Q: The target is the FAD-binding PCMH-type domain of D-arabinono-1,4-lactone oxidase from Eremothecium gossypii: YSARPRLYFQPRSEDEVVAIVRAAREQGRTIVTVGSGHSPSDMCATDDWMVNLDRLNGVLELQEDEQGRYADVTVAAGIRVYELHRYLSARGYALQNLGSISEQSVGGIISTGTHGSSPYHGLVSSQYVNLTLVNGRGELVFLDSEHEPEVFRAAMLSLGKLGIIVRATIRVVPA

The starting design is an 80-residue minibinder: MKPEKLLKKLQKFFEELDENPEEMKQIFGGDYGVVDLSGEEPKVKLMRKKKTIKKMSPDKKAKLEEFIEKHPDFLSVEIY

This is the structural model for those sequences.
């Protein structure tokens, strides 16, 4: 255990997250997702591997309702809420119920949301249309709020126990 | 990067550490490695605080250097 250095990763793609999870599984390592500004040396006394999603970022798709009632925006999980807000504002859309979490990533809000964004604040669970996560076996799993609503809800509440969230689709409305 | 490349490199690395776990703990313990997956092959940069390096005996420093030299395309050291 203690002879092995802790490892820190900044994946730039979903495939890199898959590679990290599969390697961690084979080595019997737990993965901790860490936020920007945290030093790996400050985090733990354990052999945990650390994943920072900051380089897995950006808006992947914006799909607008033909009647202008809403849009579905698909983002990589490392996008910061302020970046997403800025993207949407430039296009006439708004994130609802932002609160004071604009410095957090979308994936971080989902994975830790029940801690800091309990059902009353932030990006509430009803705004999420779908999620993609990498599970403990290193498999990409797509969760749709309509197809597997109980698994989808569990992912929203799990604090990342089901896996590493890599992608999300969020429904937004005109500003 | 294919998962099996990372897994294979890490398996070899950890197997070598496990051959002498108490000695390797004294050389590698308390610090971390930054993994770069951007190229065709994975690389690990072992981060070492100046304070930790300063406290290392010459024998441990030599063993660290020897270990890195065995893995020139995979391991490197950065002091911070």
């Amino acid at each position: 255990y203690s002879a092995r250095p802790r490892l820190y990763f900044q994946p730039r793609s979903e495939d890199e997250v898959v590679a990290i999870v599969r390697a961690a599984r084979e080595q019997g390592r737990t993965i901790v997702t860490v936020g920007s500004g945290h030093s790996p040396s400050d985090m733990c006394a354990t052999d945990d591997w650390m994943v920072n999603l900051d380089r897995l970022n950006g808006v992947l798709e914006l799909q607008e309702d033909e009647q202008g009632r809403y849009a579905d925006v698909t983002v990589a999980a490392g996008i910061r809420v302020y970046e997403l807000h800025r993207y949407l504002s430039a296009r006439g859309y708004a994130l609802q119920n932002l609160g004071s979490i604009s410095e957090q990533s979308v994936g971080g809000i989902i994975s830790t949301g029940t801690h800091g964004s309990s059902p009353y604040h932030g990006l509430v669970s009803s705004q999420y249309v779908n999620l993609t996560l990498v599970n403990g076996r290193g498999e990409l799993v797509f969760l749709d709020s309509e197809h597997e609503p109980e698994v989808f809800r569990a992912a929203m509440l799990s604090l990342g126990k089901l896996g590493i969230i890599v992608r999300a689709t969020i429904r937004v409305v005109p500003a | 990067m294919k998962p099996e490349k990372l897994l294979k490199k890490l398996q070899k690395f950890f197997e070598e550490l496990d051959e002498n776990p108490e000695e390797m703990k004294q050389i590698f313990g308390g610090d971390y490695g930054v993994v770069d997956l951007s190229g065709e092959e994975p690389k690990v940069k072992l981060m070492r605080k100046k304070k930790t390096i300063k406290k290392m005996s010459p024998d441990k420093k030599a063993k660290l250097e020897e270990f890195i030299e065995k893995h020139p395309d995979f391991l490197s050291v950065e002091i911070y």

How does it sit?

A: Its first helix lies across target Ala19, Ile20, Ala23 and Trp49, reaching target Arg4. Its first strand pairs with the target's edge strand, through backbone hydrogen bonds from binder Gly33 and Val35 to target Arg6 and Tyr8. The structures are computed, and every effect on binding comes from calculation rather than experiment.

Q: What does L10I+K25S+L37R do to the binder?

A: It is predicted to weaken binding greatly. In the starting design, Leu10 rests on target Leu7 and Trp49, Lys25 on target Ser2 and Ala3, and Leu37 on target Glu16 and Ile20. The variant has no reliable placement, so the changes cannot be judged separately.

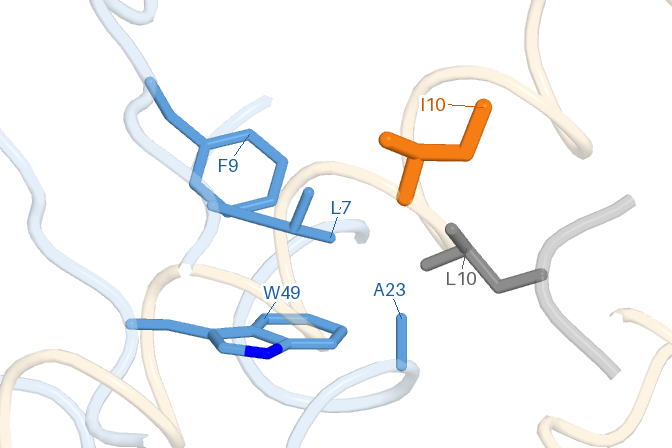
L10I is overlaid on the earlier pose near target Leu7 and Trp49, with the old side chain gray, the new one orange and target residues blue. Each close-up shows one of several predicted models, with close polar atoms joined by dashes; a bond that most other predictions lack is treated as absent in the text.

Q: And L7N?

A: The calculation favors it, making it the best design so far. Leu7 lies against target Glu26; asparagine keeps that contact, adds target Ala23 and hydrogen-bonds to target Gln27. A small amide probably suits this polar end of the target helix better than a hydrocarbon.

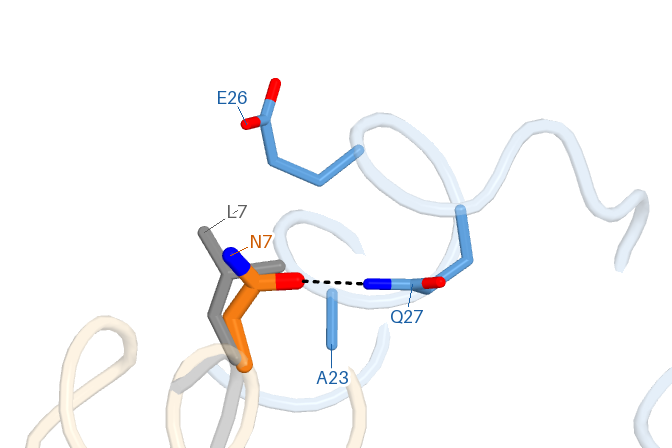
L7N is shown with target Ala23, Glu26 and Gln27.

Q: With Asn7 carried forward, what about G29K?

A: It is expected to hurt badly, and no dependable pose emerges. Gly29, in the binder's second helix, has no lasting target contact, so the contacts do not explain this.

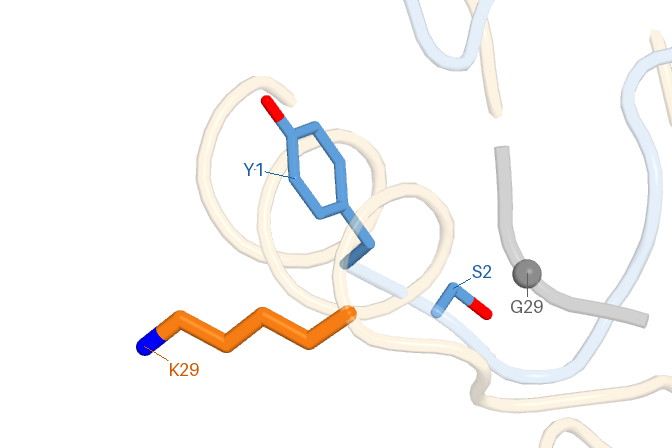
G29K is overlaid on the earlier pose near target Tyr1 and Ser2.

Q: What happens with K2R+G33F+K49L?

A: This variant is strongly disfavored by the calculation. Phe33 keeps glycine's backbone bonds and adds contact with target Pro5, while binder Phe13 and Leu46 lose that proline, suggesting crowding. Neither Arg2 nor Leu49 holds the target, though indirect effects remain possible.

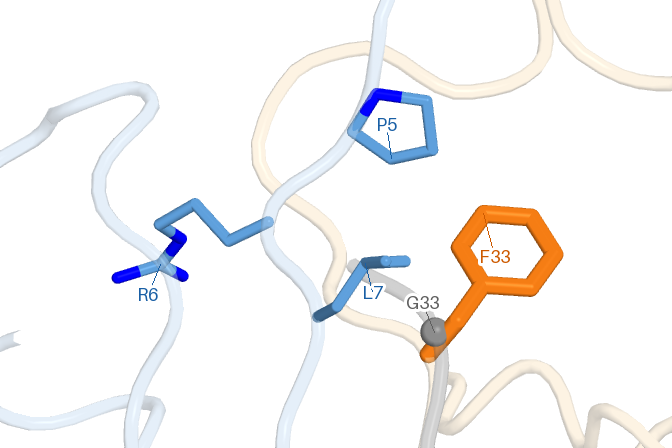
G33F is shown with target Pro5, Arg6 and Leu7.

Q: How does D18N+N20A+Y32V fare?

A: It is predicted to strengthen binding and becomes the best design so far. Position 18 trades a salt bridge with target Arg4 for contact with target Ser2 and Ala3, including a hydrogen bond to the latter's backbone. Val32 only brushes target Arg6 and Pro40, where tyrosine rests firmly, and position 20 stays off the interface. Binder Phe14 gains target Pro5 and Leu7. The helix may seat better, but no single change can take the credit.

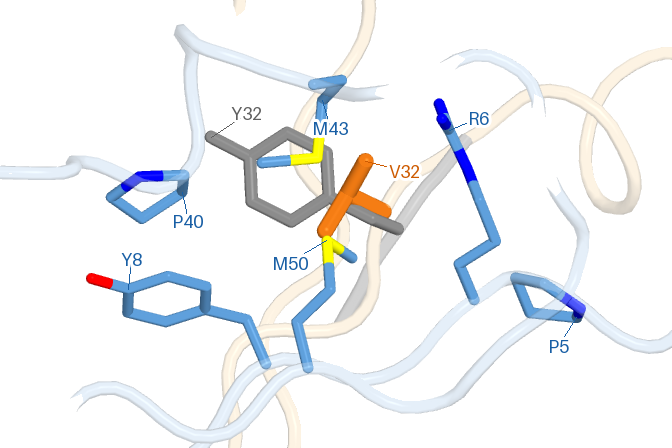
Y32V is shown with target Arg6, Tyr8, Pro40 and Met50.

Q: Building on that, what about G29K+D31F+G33F?

A: The combination is expected to hurt. Lys29 and Phe31 form backbone hydrogen bonds to target Arg6, replacing glancing contacts, and Phe33 presses on target Pro5 and Leu7. However, binder Pro3 loses target Arg22, and binder Leu6 and Asn7 lose target Ala23, as though the helix is displaced.

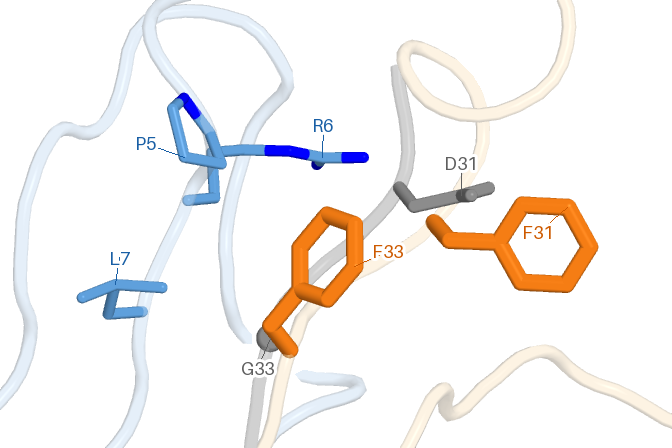
G33F and D31F are shown with target Pro5, Arg6 and Leu7.

Q: And G33F alone?

A: It is predicted to weaken binding. The strand pairing survives and the ring meets target Pro5, but binder Phe14 loses target Arg4, and binder Asn18 its hydrogen bond. Having no side chain here probably lets helix and strand settle on the target together.

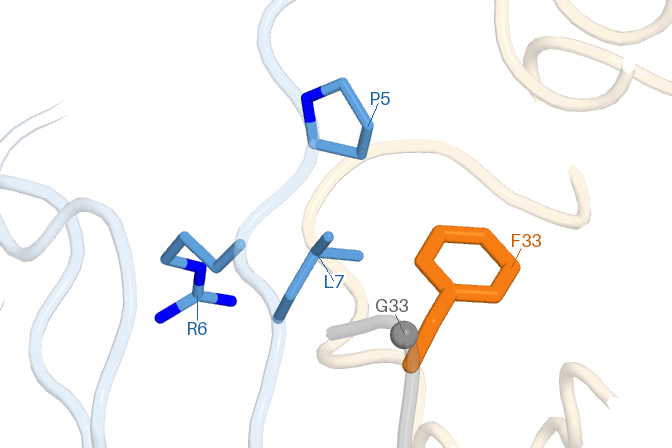
G33F is shown with target Pro5, Arg6 and Leu7.

Q: What does M1S+N7L+K49L do?

A: The calculation disfavors it heavily. Leucine at 7 retains target Ala23 but loses target Glu26 and the hydrogen bond to target Gln27, consistent with the earlier preference for asparagine. Ser1 loses methionine's faint contacts and position 49 stays away from the target; either could also contribute.

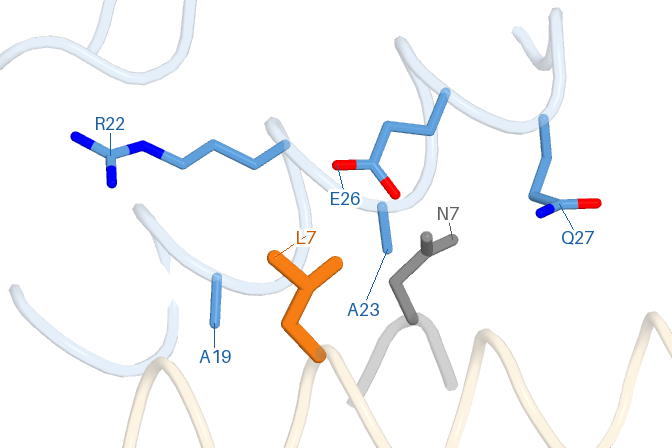
N7L is shown with target Ala23, Glu26 and Gln27.

Q: How about F14L+V34F+S38E?

A: A large loss of binding is predicted. Phe14 spans target Arg4, Pro5, Leu7 and Gln27, whereas the smaller leucine only grazes the surface. Phe34 adds target Gln10, and Glu38 forms a salt bridge with target Arg55, but these apparently cannot offset what is lost.

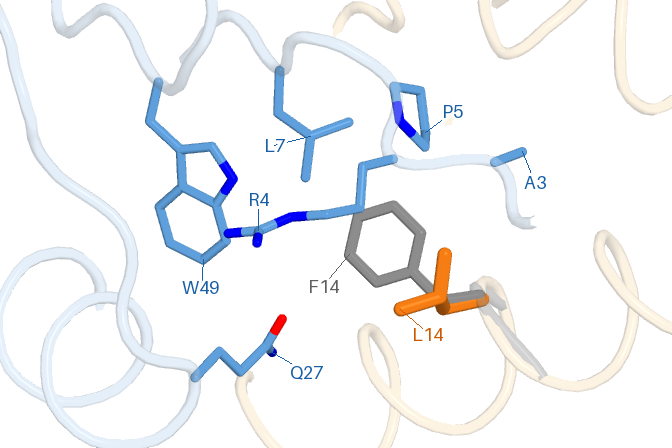
F14L is shown with target Arg4, Pro5, Leu7 and Gln27.

Q: And P3D+N7W+L46W?

A: These are expected to hurt severely. Pro3 rests on target Ala19 and Arg22; aspartate instead sits near the like charge of target Asp15. Trp7 contacts target Arg22 and Ala23 but forfeits asparagine's hydrogen bond. Trp46 presses on target Pro5 and Leu7, where leucine hardly reaches, and binder Leu10 loses target Trp49. Repulsion and bulk may both matter.

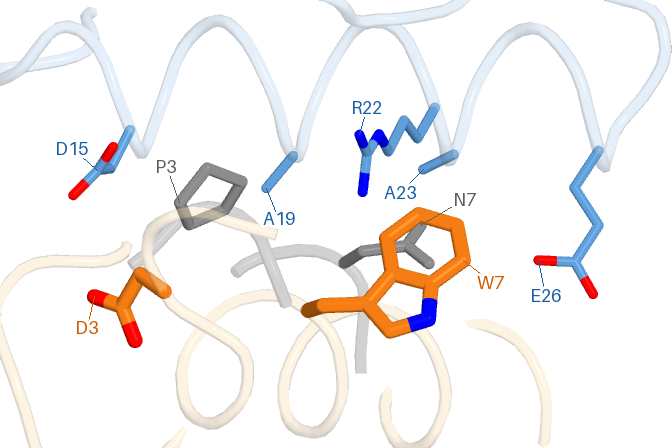
N7W and P3D are shown near target Asp15, Arg22 and Ala23, with the old binder overlaid on the new pose.

Q: What about L6W+F28I+D31Q?

A: Binding is predicted to weaken sharply. Trp6 keeps leucine's contacts and adds target Phe9, while neighboring binder Asn7 exchanges its hydrogen bond to target Gln27 for one to target Glu26, perhaps pushed by the larger ring. Position 28 remains marginal, and Gln31 gains backbone pairing with target Arg6.

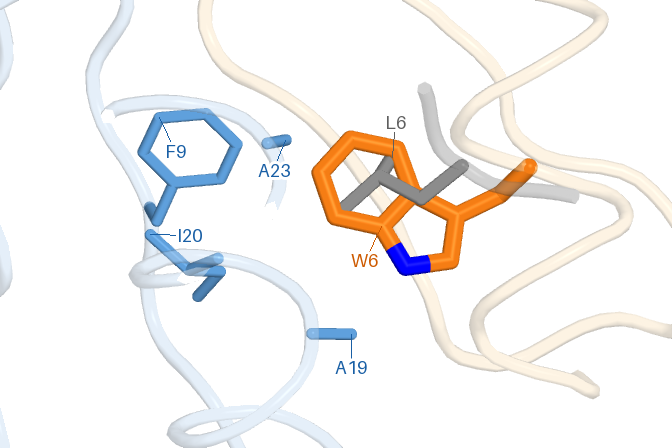
L6W is shown with target Phe9, Ala19, Ile20 and Ala23.

Q: What does E22P do?

A: Predicted binding is essentially unchanged, so the best design so far stays. Glu22 lies against target Tyr1 and hydrogen-bonds to its backbone. Proline does neither, suggesting that this contact is dispensable.

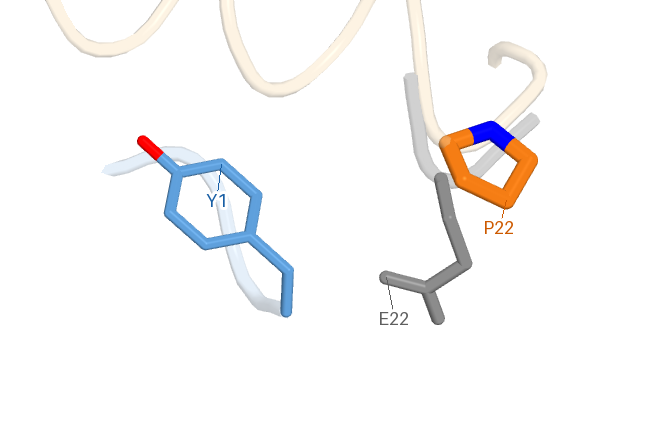
E22P is shown with target Tyr1.

Q: And L17V+N18K+P72S?

A: The variant is strongly disfavored by the calculation. The shorter Val17 loses leucine's contact with target Pro5, and Lys18 loses asparagine's hold on target Ser2 and Ala3. Binder Glu22 and Lys25 also lose their bonds to target Tyr1, so this whole end seems to loosen. Position 72 stays out of contact.

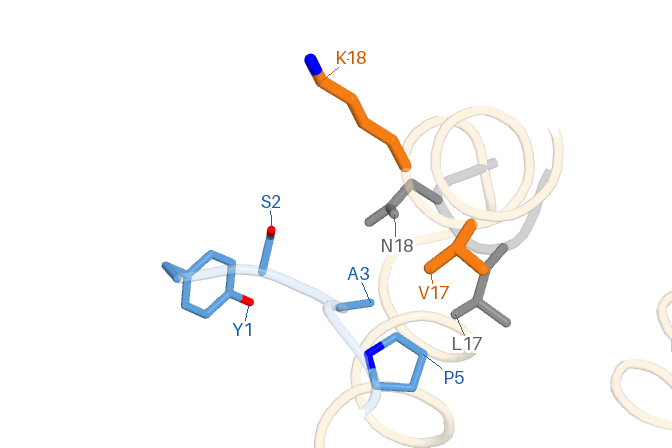
N18K and L17V are shown with target Ser2, Ala3 and Pro5.

Q: How does K51R fare?

A: The calculation is about neutral, and the change is not kept. Both side chains are positive and neither engages the target, although binder Gln11 loses contact with target Gln27.

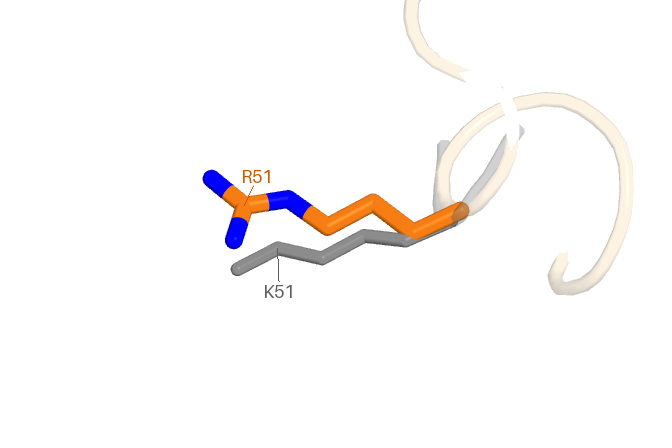
K51R is shown with no target residue close enough to draw.

Q: What about L10K+E22L+V32A?

A: It is expected to hurt greatly, leaving no trustworthy pose. Lysine would put a charge where Leu10 meets nonpolar target Leu7 and Trp49. That is a plausible but unproven cause, given that the Glu22 contact seems dispensable and Val32 only skims the target.

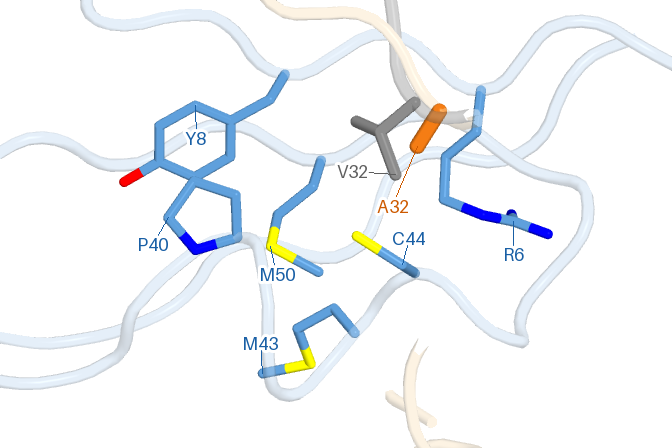
V32A is shown with target Arg6, Tyr8, Pro40 and Met50.

Q: And K2L+G33R+V35I?

A: Much weaker binding is predicted, with no convincing placement. Lys2 is peripheral, but Gly33 and Val35 make the strand pairing, and Val35 also rests on target Leu7 and Phe9. Added bulk there may obstruct the fit, though the changes are not separated.

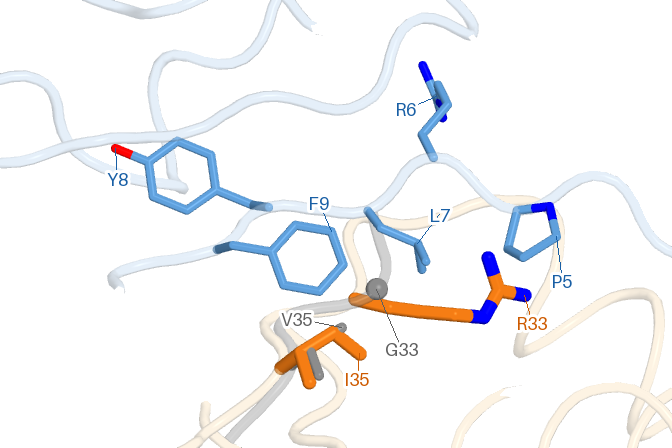
G33R and V35I are shown with target Arg6, Leu7, Tyr8 and Phe9.

Q: Which design is best overall?

A: The one carrying L7N+D18N+N20A+Y32V, with a confidently modelled interface and much stronger predicted binding than the start: MKPEKLNKKLQKFFEELNEAPEEMKQIFGGDVGVVDLSGEEPKVKLMRKKKTIKKMSPDKKAKLEEFIEKHPDFLSVEIY

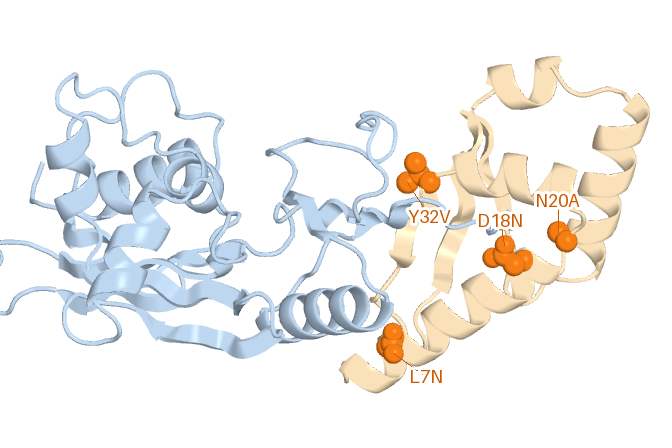
The final complex has the target in pale blue, the binder in pale orange and the changed side chains as orange spheres.

Q: What does this target want from a binder?

A: The predictions favor a helix and a paired strand sharing one nonpolar patch. On the helix, binder Pro3 and Leu6 cover the area around target Ala19, Leu10 meets target Leu7 and Trp49, and Phe14 and Leu17 cover target Pro5. Small amides suit its edges: Asn7 toward target Gln27 and, less certainly, Asn18 toward target Ala3. Along the strand, the predictions favor Gly33 and Val35 pairing with target Arg6 and Tyr8, with Leu37 beyond them on target Ile20.

They disfavor phenylalanine at binder position 33 and lysine at 29. Evidence from combined changes also cautions against tryptophan at 6 or 7, smaller side chains at 14 or 17, charge at 10 and an acid near target Asp15. Extra contacts are not enough, probably because they can unseat those already in place.